Engineer: The target is the SCP2 sterol-binding domain-containing protein from Thermanaerothrix: MSENPTPACFDLVAMLAQRFDPAAARGQEGEIQFFFSGAESGACYLRMTKTACTFHLGEALYPKLTLRVDCDVWKAILRGELTWEKAMMERRFLATGSFPLLAQMPRIFKFG

The starting binder is a nanobody, numbered sequentially along its chain: QVQLVESGGGLVQAGGSLRLSCAASGFTISGHAAAWYRQAPGKEREWVAAITAFLGTTRYADSVKGRFTISRDNAKNTVYLQMNSLKPEDTAVYYCNVYVQYFDEDPENYWGQGTQVTVSA

Analyst: Every structure and binding outcome here is predicted by computation, and none is measured.

Engineer: In the first trial, would A35I+L55V make predicted binding worse or better?

Analyst: Far worse. In the starting binder, CDR1's Ala35 grazes target Tyr62, while CDR2's Leu55 rests against target Gly58 and Glu59 and hydrogen-bonds to Glu59 through its backbone. The variant has no reliable placement, so either mutation could be responsible. The starting design remains the current lead.

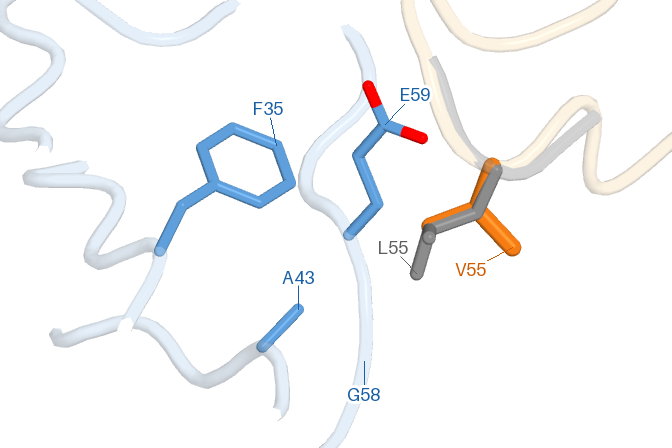
L55V near target Phe35, Gly58 and Glu59, with the old side chain gray, the new one orange and target residues blue. Each close-up shows one of several predicted models, with close polar atoms joined by dashes; only those that persist from model to model count as bonds in the text.

Engineer: Is T52K+Y99N+Y102F+D104A a favourable change?

Analyst: No, it is predicted to be strongly unfavourable, with no convincing complex. Binder Thr52 hydrogen-bonds to target Glu59, and CDR3's Tyr99 lies against target Tyr62. Lysine may be too long for the first role and asparagine too small for the second. Binder Tyr102 and Asp104 only brush target Gly97.

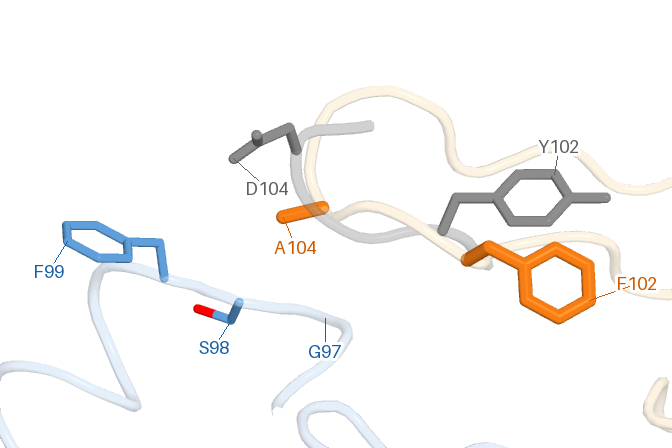
Y102F+D104A laid onto the earlier pose, beside target Gly97, Ser98 and Phe99.

Engineer: Is binding preserved, improved or reduced after A50V+T52K+L55Y+R59L?

Analyst: Sharply reduced, in a prediction that leaves the pose uncertain. All are in CDR2, where Ala50 meets target Leu61 and Arg59 hydrogen-bonds to the backbone of target Glu59. Leucine's side chain cannot make that bond, and the other replacements add bulk.

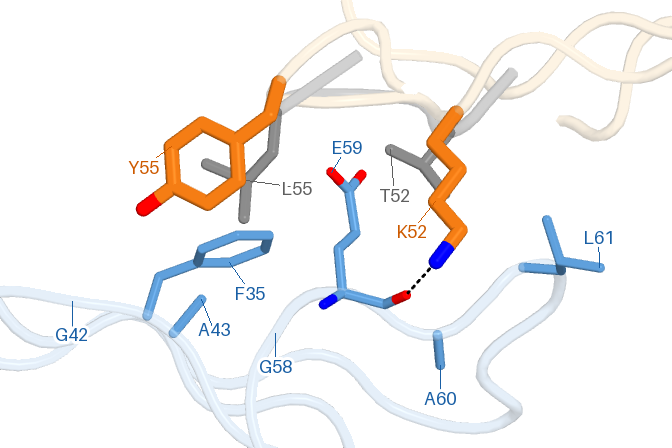
T52K+L55Y near target Gly58, Glu59 and Leu61.

Engineer: Is A50F+L55H+R59Y+F103I predicted to be the better binder?

Analyst: No, far worse, and it finds no dependable position. A ring replacing binder Ala50 might crowd target Leu61, but the variant also gives up the Phe103 ring that contacts target Ala95 and Phe99, so the cause is unresolved.

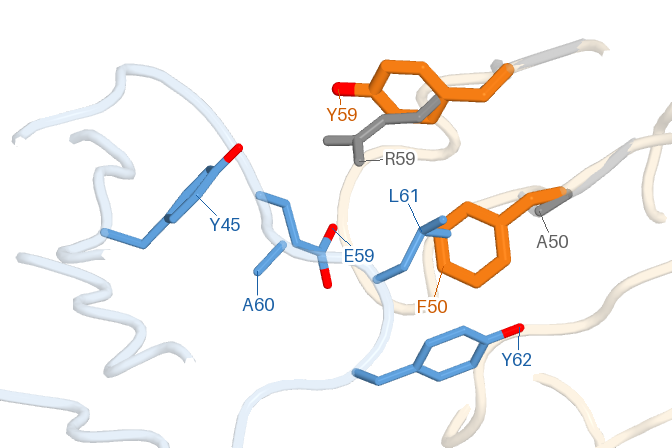
R59Y+A50F laid onto the earlier pose, near target Tyr45, Glu59 and Leu61.

Engineer: Would L55I+R59K compromise the hold on the target?

Analyst: Yes, severely, according to the model, which cannot settle on a complex. Both look conservative, but isoleucine branches closer to the backbone than leucine, and lysine lacks arginine's flat hydrogen-bonding group. The fit around target Glu59 may depend on such details.

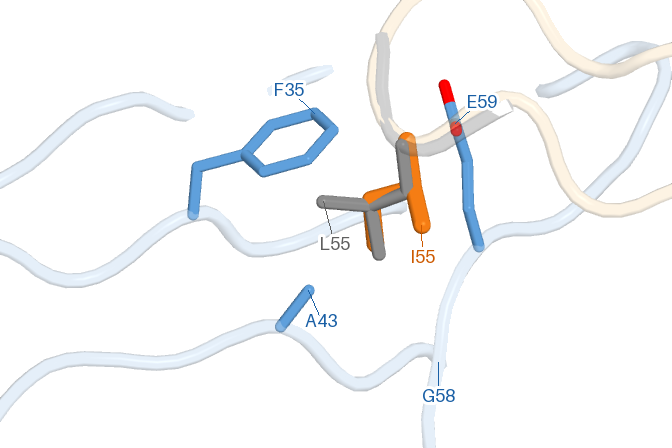
L55I beside target Phe35, Gly58 and Glu59.

Engineer: Would T52L+Y102M make things worse or better?

Analyst: Predicted binding is much worse, with no trustworthy pose. Leucine removes the hydroxyl that binder Thr52 offers target Glu59. That is a plausible cost, though the loss of the binder's Tyr102 ring is not tested separately.

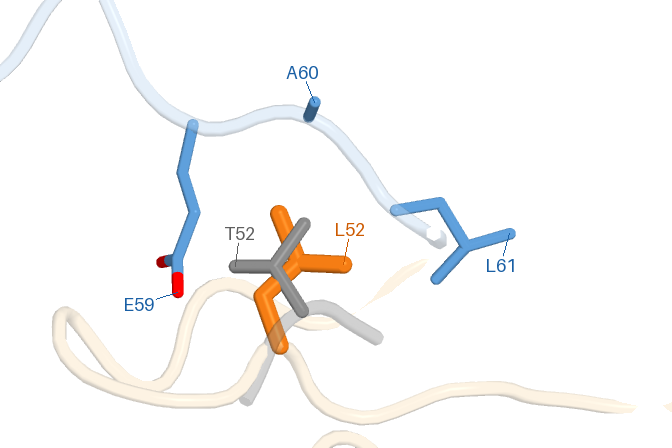
T52L beside target Glu59, Ala60 and Leu61.

Engineer: Does T52E+A53V+G56H+Y99F count as favourable?

Analyst: No, it is computed to be very unfavourable, and its placement is unclear. Glutamate at binder position 52 could repel target Glu59. Binder Ala53, which bonds to Glu59 through its backbone, and Gly56, which skims it, also become larger.

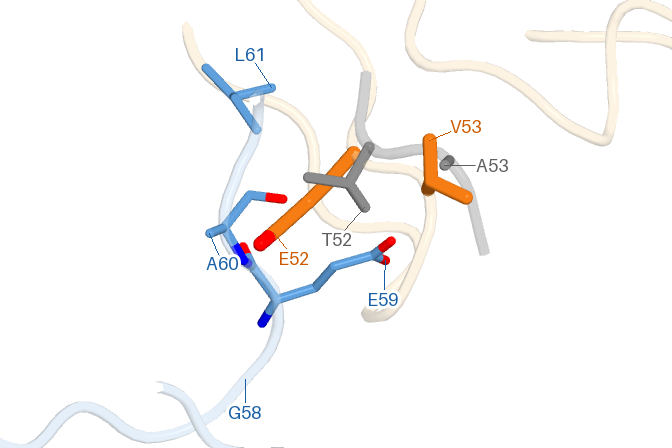
T52E+A53V laid onto the earlier pose, near target Gly58, Glu59 and Leu61.

Engineer: Does N97I+F103M preserve, improve or reduce binding?

Analyst: It reduces predicted binding, though less drastically. CDR3 loses polar Asn97 at the edge of target Tyr62, and a flexible methionine replaces the ring against target Ala95 and Phe99. No firm pose emerges to show which matters.

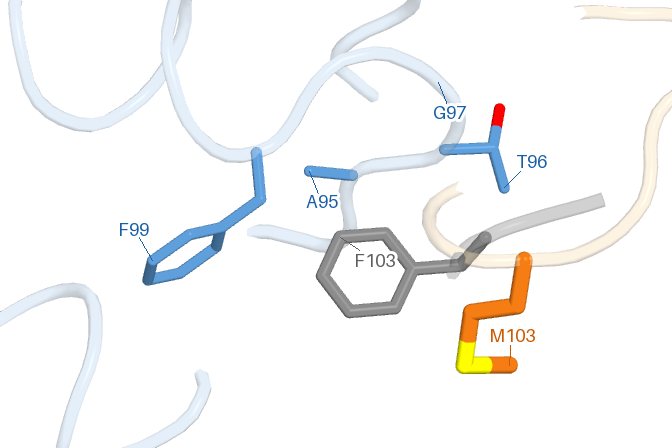
F103M laid onto the earlier pose, near target Ala95, Gly97 and Phe99.

Engineer: Is G56L+Y99F the better binder?

Analyst: No, it is predicted to be far worse, without a credible docking. Binder position 99 keeps a ring for target Tyr62 but loses its hydroxyl. Replacing Gly56 may also restrict CDR2, since glycine allows backbone shapes that leucine disfavours.

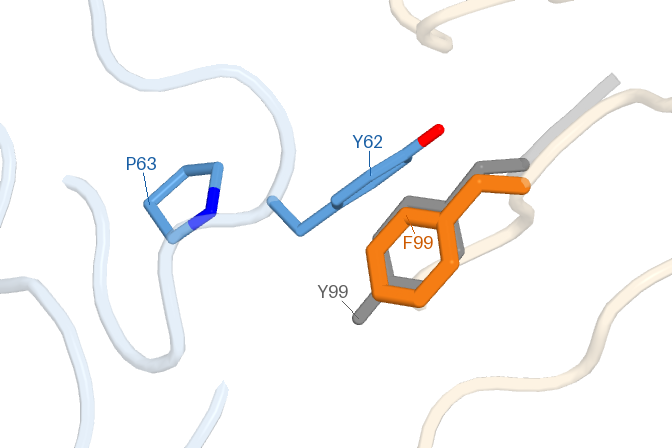
Y99F beside target Tyr62 and Pro63.

Engineer: Would I51Y+F54L weaken the hold?

Analyst: Yes, the modelled hold weakens greatly and the pose becomes uncertain. Binder Phe54 lies against target Phe35, Glu59 and Arg68, a surface leucine may cover poorly. Binder Ile51 hardly reaches target Leu61, so its contacts say little about the tyrosine's effect.

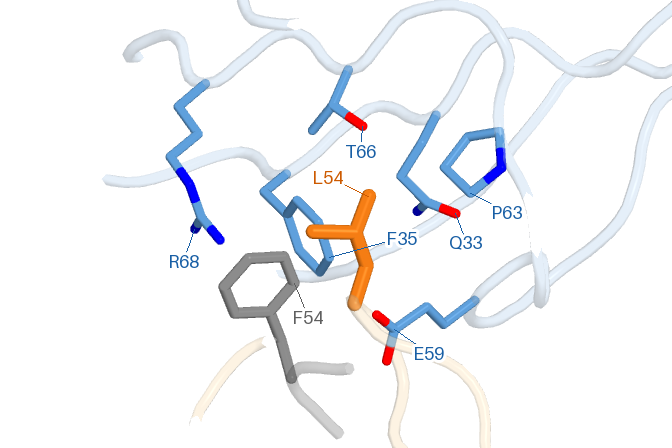
F54L laid onto the earlier pose, near target Phe35, Glu59 and Arg68.

Engineer: Would T52G+F54R+F103V+D104L leave the binder worse or better?

Analyst: Neither, as predicted binding is about the same. Binder Gly52 loses threonine's bond to target Glu59, but Thr57 now bonds there. Binder Arg54 still meets target Phe35, though it brings a positive charge close to target Arg68.

In CDR3, Val103 makes only faint contact, while Leu104 reaches target Met88, Ala95 and Phe99, and Glu105 pairs backbones with target Gly97. Contacts from binder Ala50, Arg59 and Gln101 drop away. Gains and losses seem to cancel, and the starting design is still the current lead.

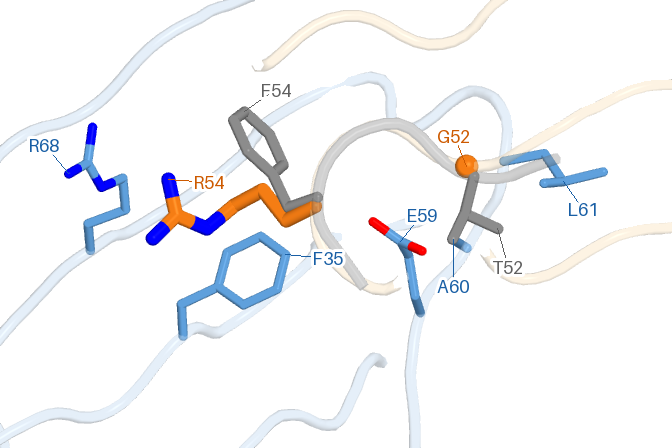
F54R+T52G near target Phe35, Glu59, Leu61 and Arg68.

Engineer: Is R59Y+Y102S favourable for binding?

Analyst: No, the prediction is unfavourable, with no well-defined complex. Tyrosine may not reproduce binder Arg59's bond to the target Glu59 backbone. However, the previous variant loses that bond without an overall penalty, and shrinking binder Tyr102 could also contribute.

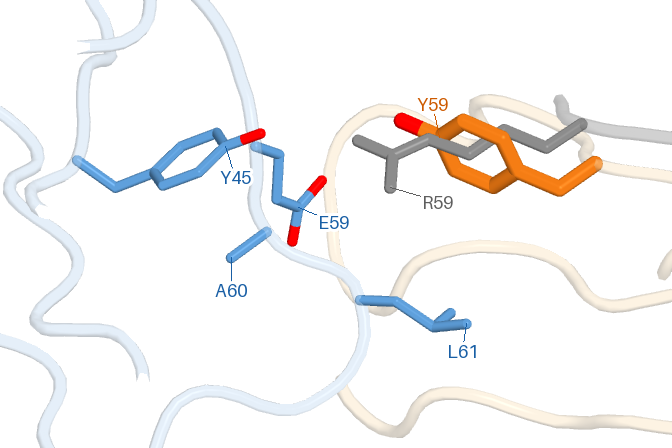
R59Y near target Tyr45, Glu59 and Leu61.

Engineer: After A35S+Y99Q, is binding preserved, improved or reduced?

Analyst: It is predicted to be reduced, and the placement is doubtful. Both binder positions face target Tyr62. Glutamine has no ring to lay against it, which may hurt, though the serine's part is unknown.

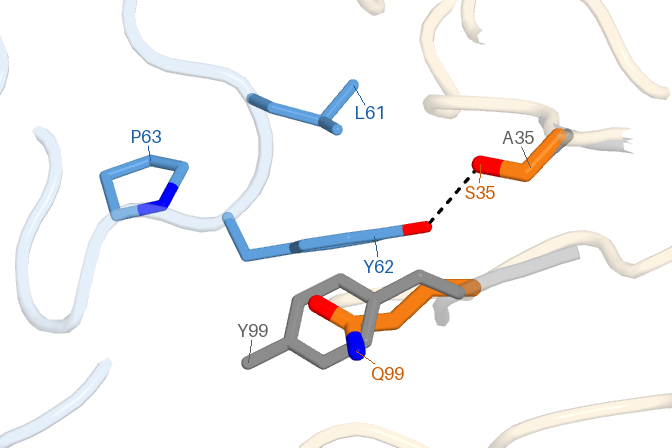
Y99Q+A35S near target Leu61, Tyr62 and Pro63.

Engineer: Does A50I+I51Y+T52S+F103Y come out as the better binder?

Analyst: No, it is modelled as far worse, with no reliable pose. Serine keeps a hydroxyl at binder position 52, but the larger residues at 50 and 51 may crowd target Leu61. Tyr103 also adds a polar group near the target's nonpolar Ala95 and Phe99.

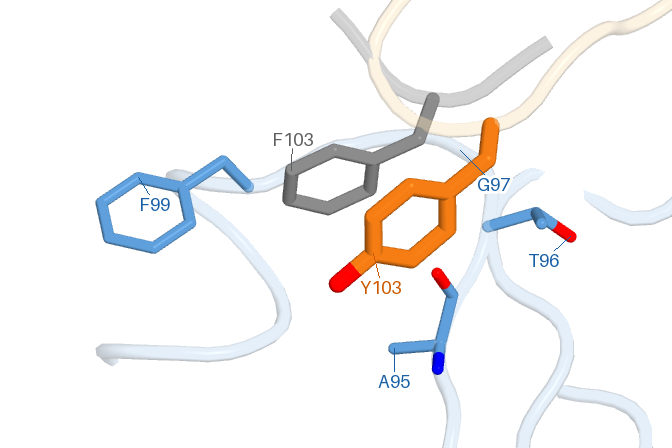
F103Y laid onto the earlier pose, near target Ala95, Gly97 and Phe99.

Engineer: Is A53R+F54L likely to compromise the hold?

Analyst: Yes, heavily, in the prediction. Both binder positions bond to target Glu59 through their backbones. A long arginine and the loss of the ring against target Phe35 might unsettle that loop, but the complex is too uncertain to tell.

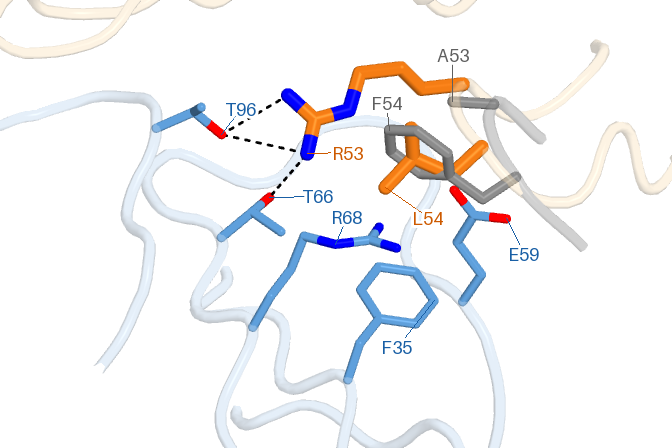
F54L+A53R near target Phe35, Glu59 and Arg68.

Engineer: Would F54H+Y99H+D104N+E105R make binding worse or better?

Analyst: Better, by prediction, and it becomes the current lead. Binder His54 keeps phenylalanine's contact with target Phe35 and the backbone bond to Glu59, and adds hydrogen bonds to Glu59 and Arg68. Binder His99 stays against target Tyr62 and bonds to the Pro63 backbone. A ring that also hydrogen-bonds plausibly suits both partly polar sites.

Binder Asn104 now meets target Phe99, and Arg105, where glutamate had no steady contact, pairs backbones with target Gly97. Binder Tyr37 and Asn97 gain bonds to target Tyr62, while Phe103 leaves target Ala95. No mutation can be credited alone.

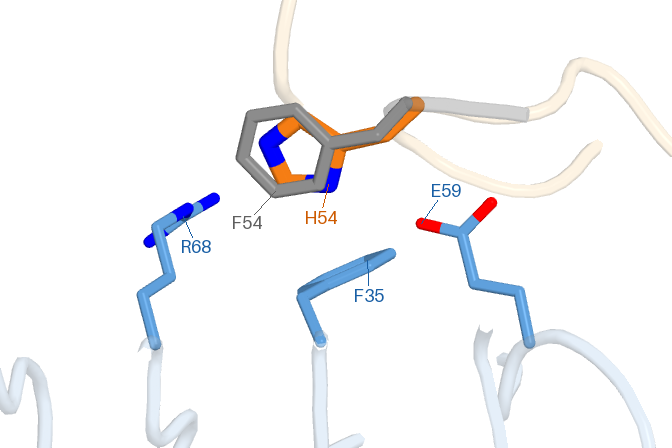
F54H among target Phe35, Glu59 and Arg68.

Engineer: Is adding A33S+Q101M to that design favourable?

Analyst: Yes, it is predicted to be strongly favourable, and this is now the current lead. CDR1's Ser33 keeps alanine's contact with target Leu61 and adds a hydrogen bond to its backbone. Binder Gln101 bonds to target Thr66, Thr96 and the Pro63 backbone, whereas Met101 nestles against Pro63, Leu65 and Thr96.

Binder Arg59 also gains contact with target Leu61, and His99 with Pro63. Nonpolar packing may be worth more here than glutamine's bonds, though the serine could account for some or all of the gain.

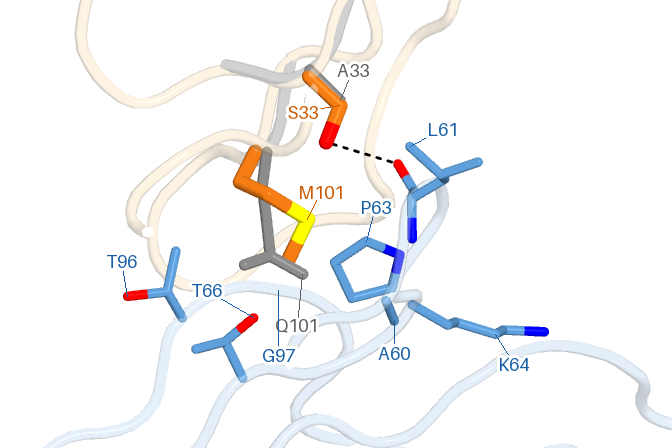
Q101M+A33S near target Leu61, Pro63, Thr66 and Thr96.

Engineer: Is binding preserved, improved or reduced with T52W+N104L?

Analyst: Greatly reduced in the model, and the pose shifts. Binder Trp52 still touches target Glu59 and Leu61, now bonding to the Glu59 backbone. But binder His54 loses a hydrogen bond to Glu59, and Arg59 loses its contacts with Glu59 and Leu61. Leu104 meets target Phe99 as asparagine does, so tryptophan's bulk is the likelier cause. The current lead stands.

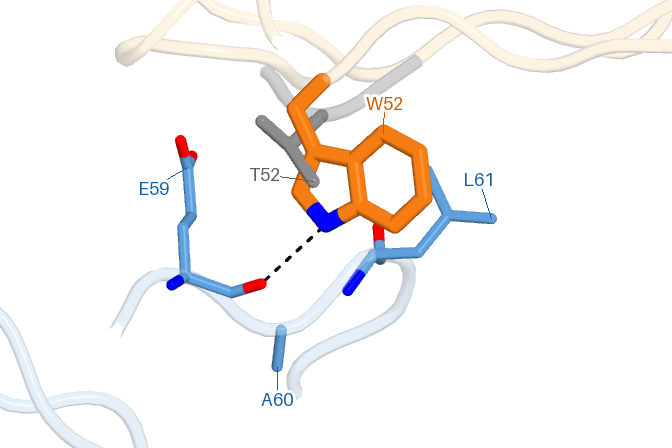
T52W beside target Glu59, Ala60 and Leu61.

Engineer: Is L55I+Y102V+R105K+P107F predicted to be the better binder?

Analyst: No, far worse, with no convincing placement. In the current lead, Leu55 holds target Glu59, Tyr102 and Arg105 pair backbones with target Gly97, and Pro107 touches target Lys64. Backbone bonds depend on loop shape, which the new branched residues or the loss of proline could disturb.

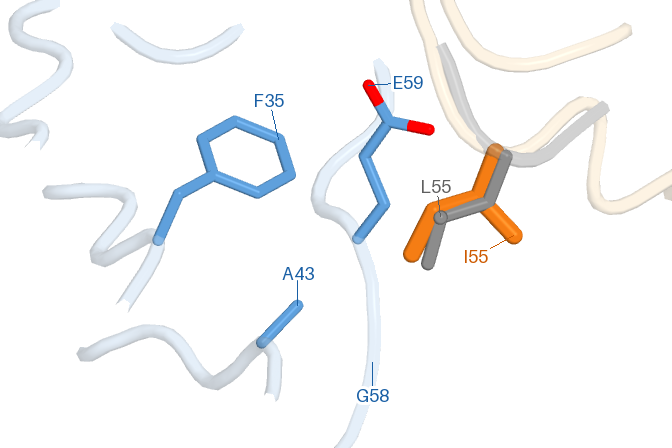
L55I near target Phe35, Gly58 and Glu59.

Engineer: Which design is best overall?

Analyst: The one carrying A33S+F54H+Y99H+Q101M+D104N+E105R, predicted to bind far better than the start and with a confidently modelled interface: QVQLVESGGGLVQAGGSLRLSCAASGFTISGHSAAWYRQAPGKEREWVAAITAHLGTTRYADSVKGRFTISRDNAKNTVYLQMNSLKPEDTAVYYCNVHVMYFNRDPENYWGQGTQVTVSA

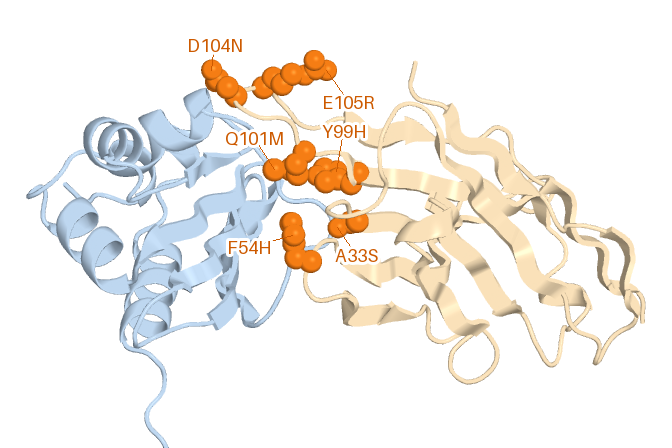
The final complex, with the target pale blue, the binder pale orange and side chains that differ from the start as orange spheres.

Engineer: What does this target want from a binder?

Analyst: The predictions favour a close fit along the target loop from Glu59 to Lys64. Binder positions 52 to 55 and Arg59 surround Glu59 with hydrogen bonds, while small Ser33 and Ala50 accommodate Leu61. Histidine's polar ring suits position 54, by target Phe35 and Arg68, and position 99, by target Tyr62 and Pro63, with binder Tyr37 and Asn97 also bonding to Tyr62.

They also favour a flexible nonpolar side chain at binder position 101, against target Pro63, Leu65 and Thr96. The rest of CDR3 should keep its backbone beside target Gly97, and Phe103 and Asn104 against target Phe99.

They disfavour added bulk at binder positions 50 to 53 and 56, and replacing Leu55 or Arg59, even conservatively. Every trial combines mutations, so these preferences are inferences about individual positions.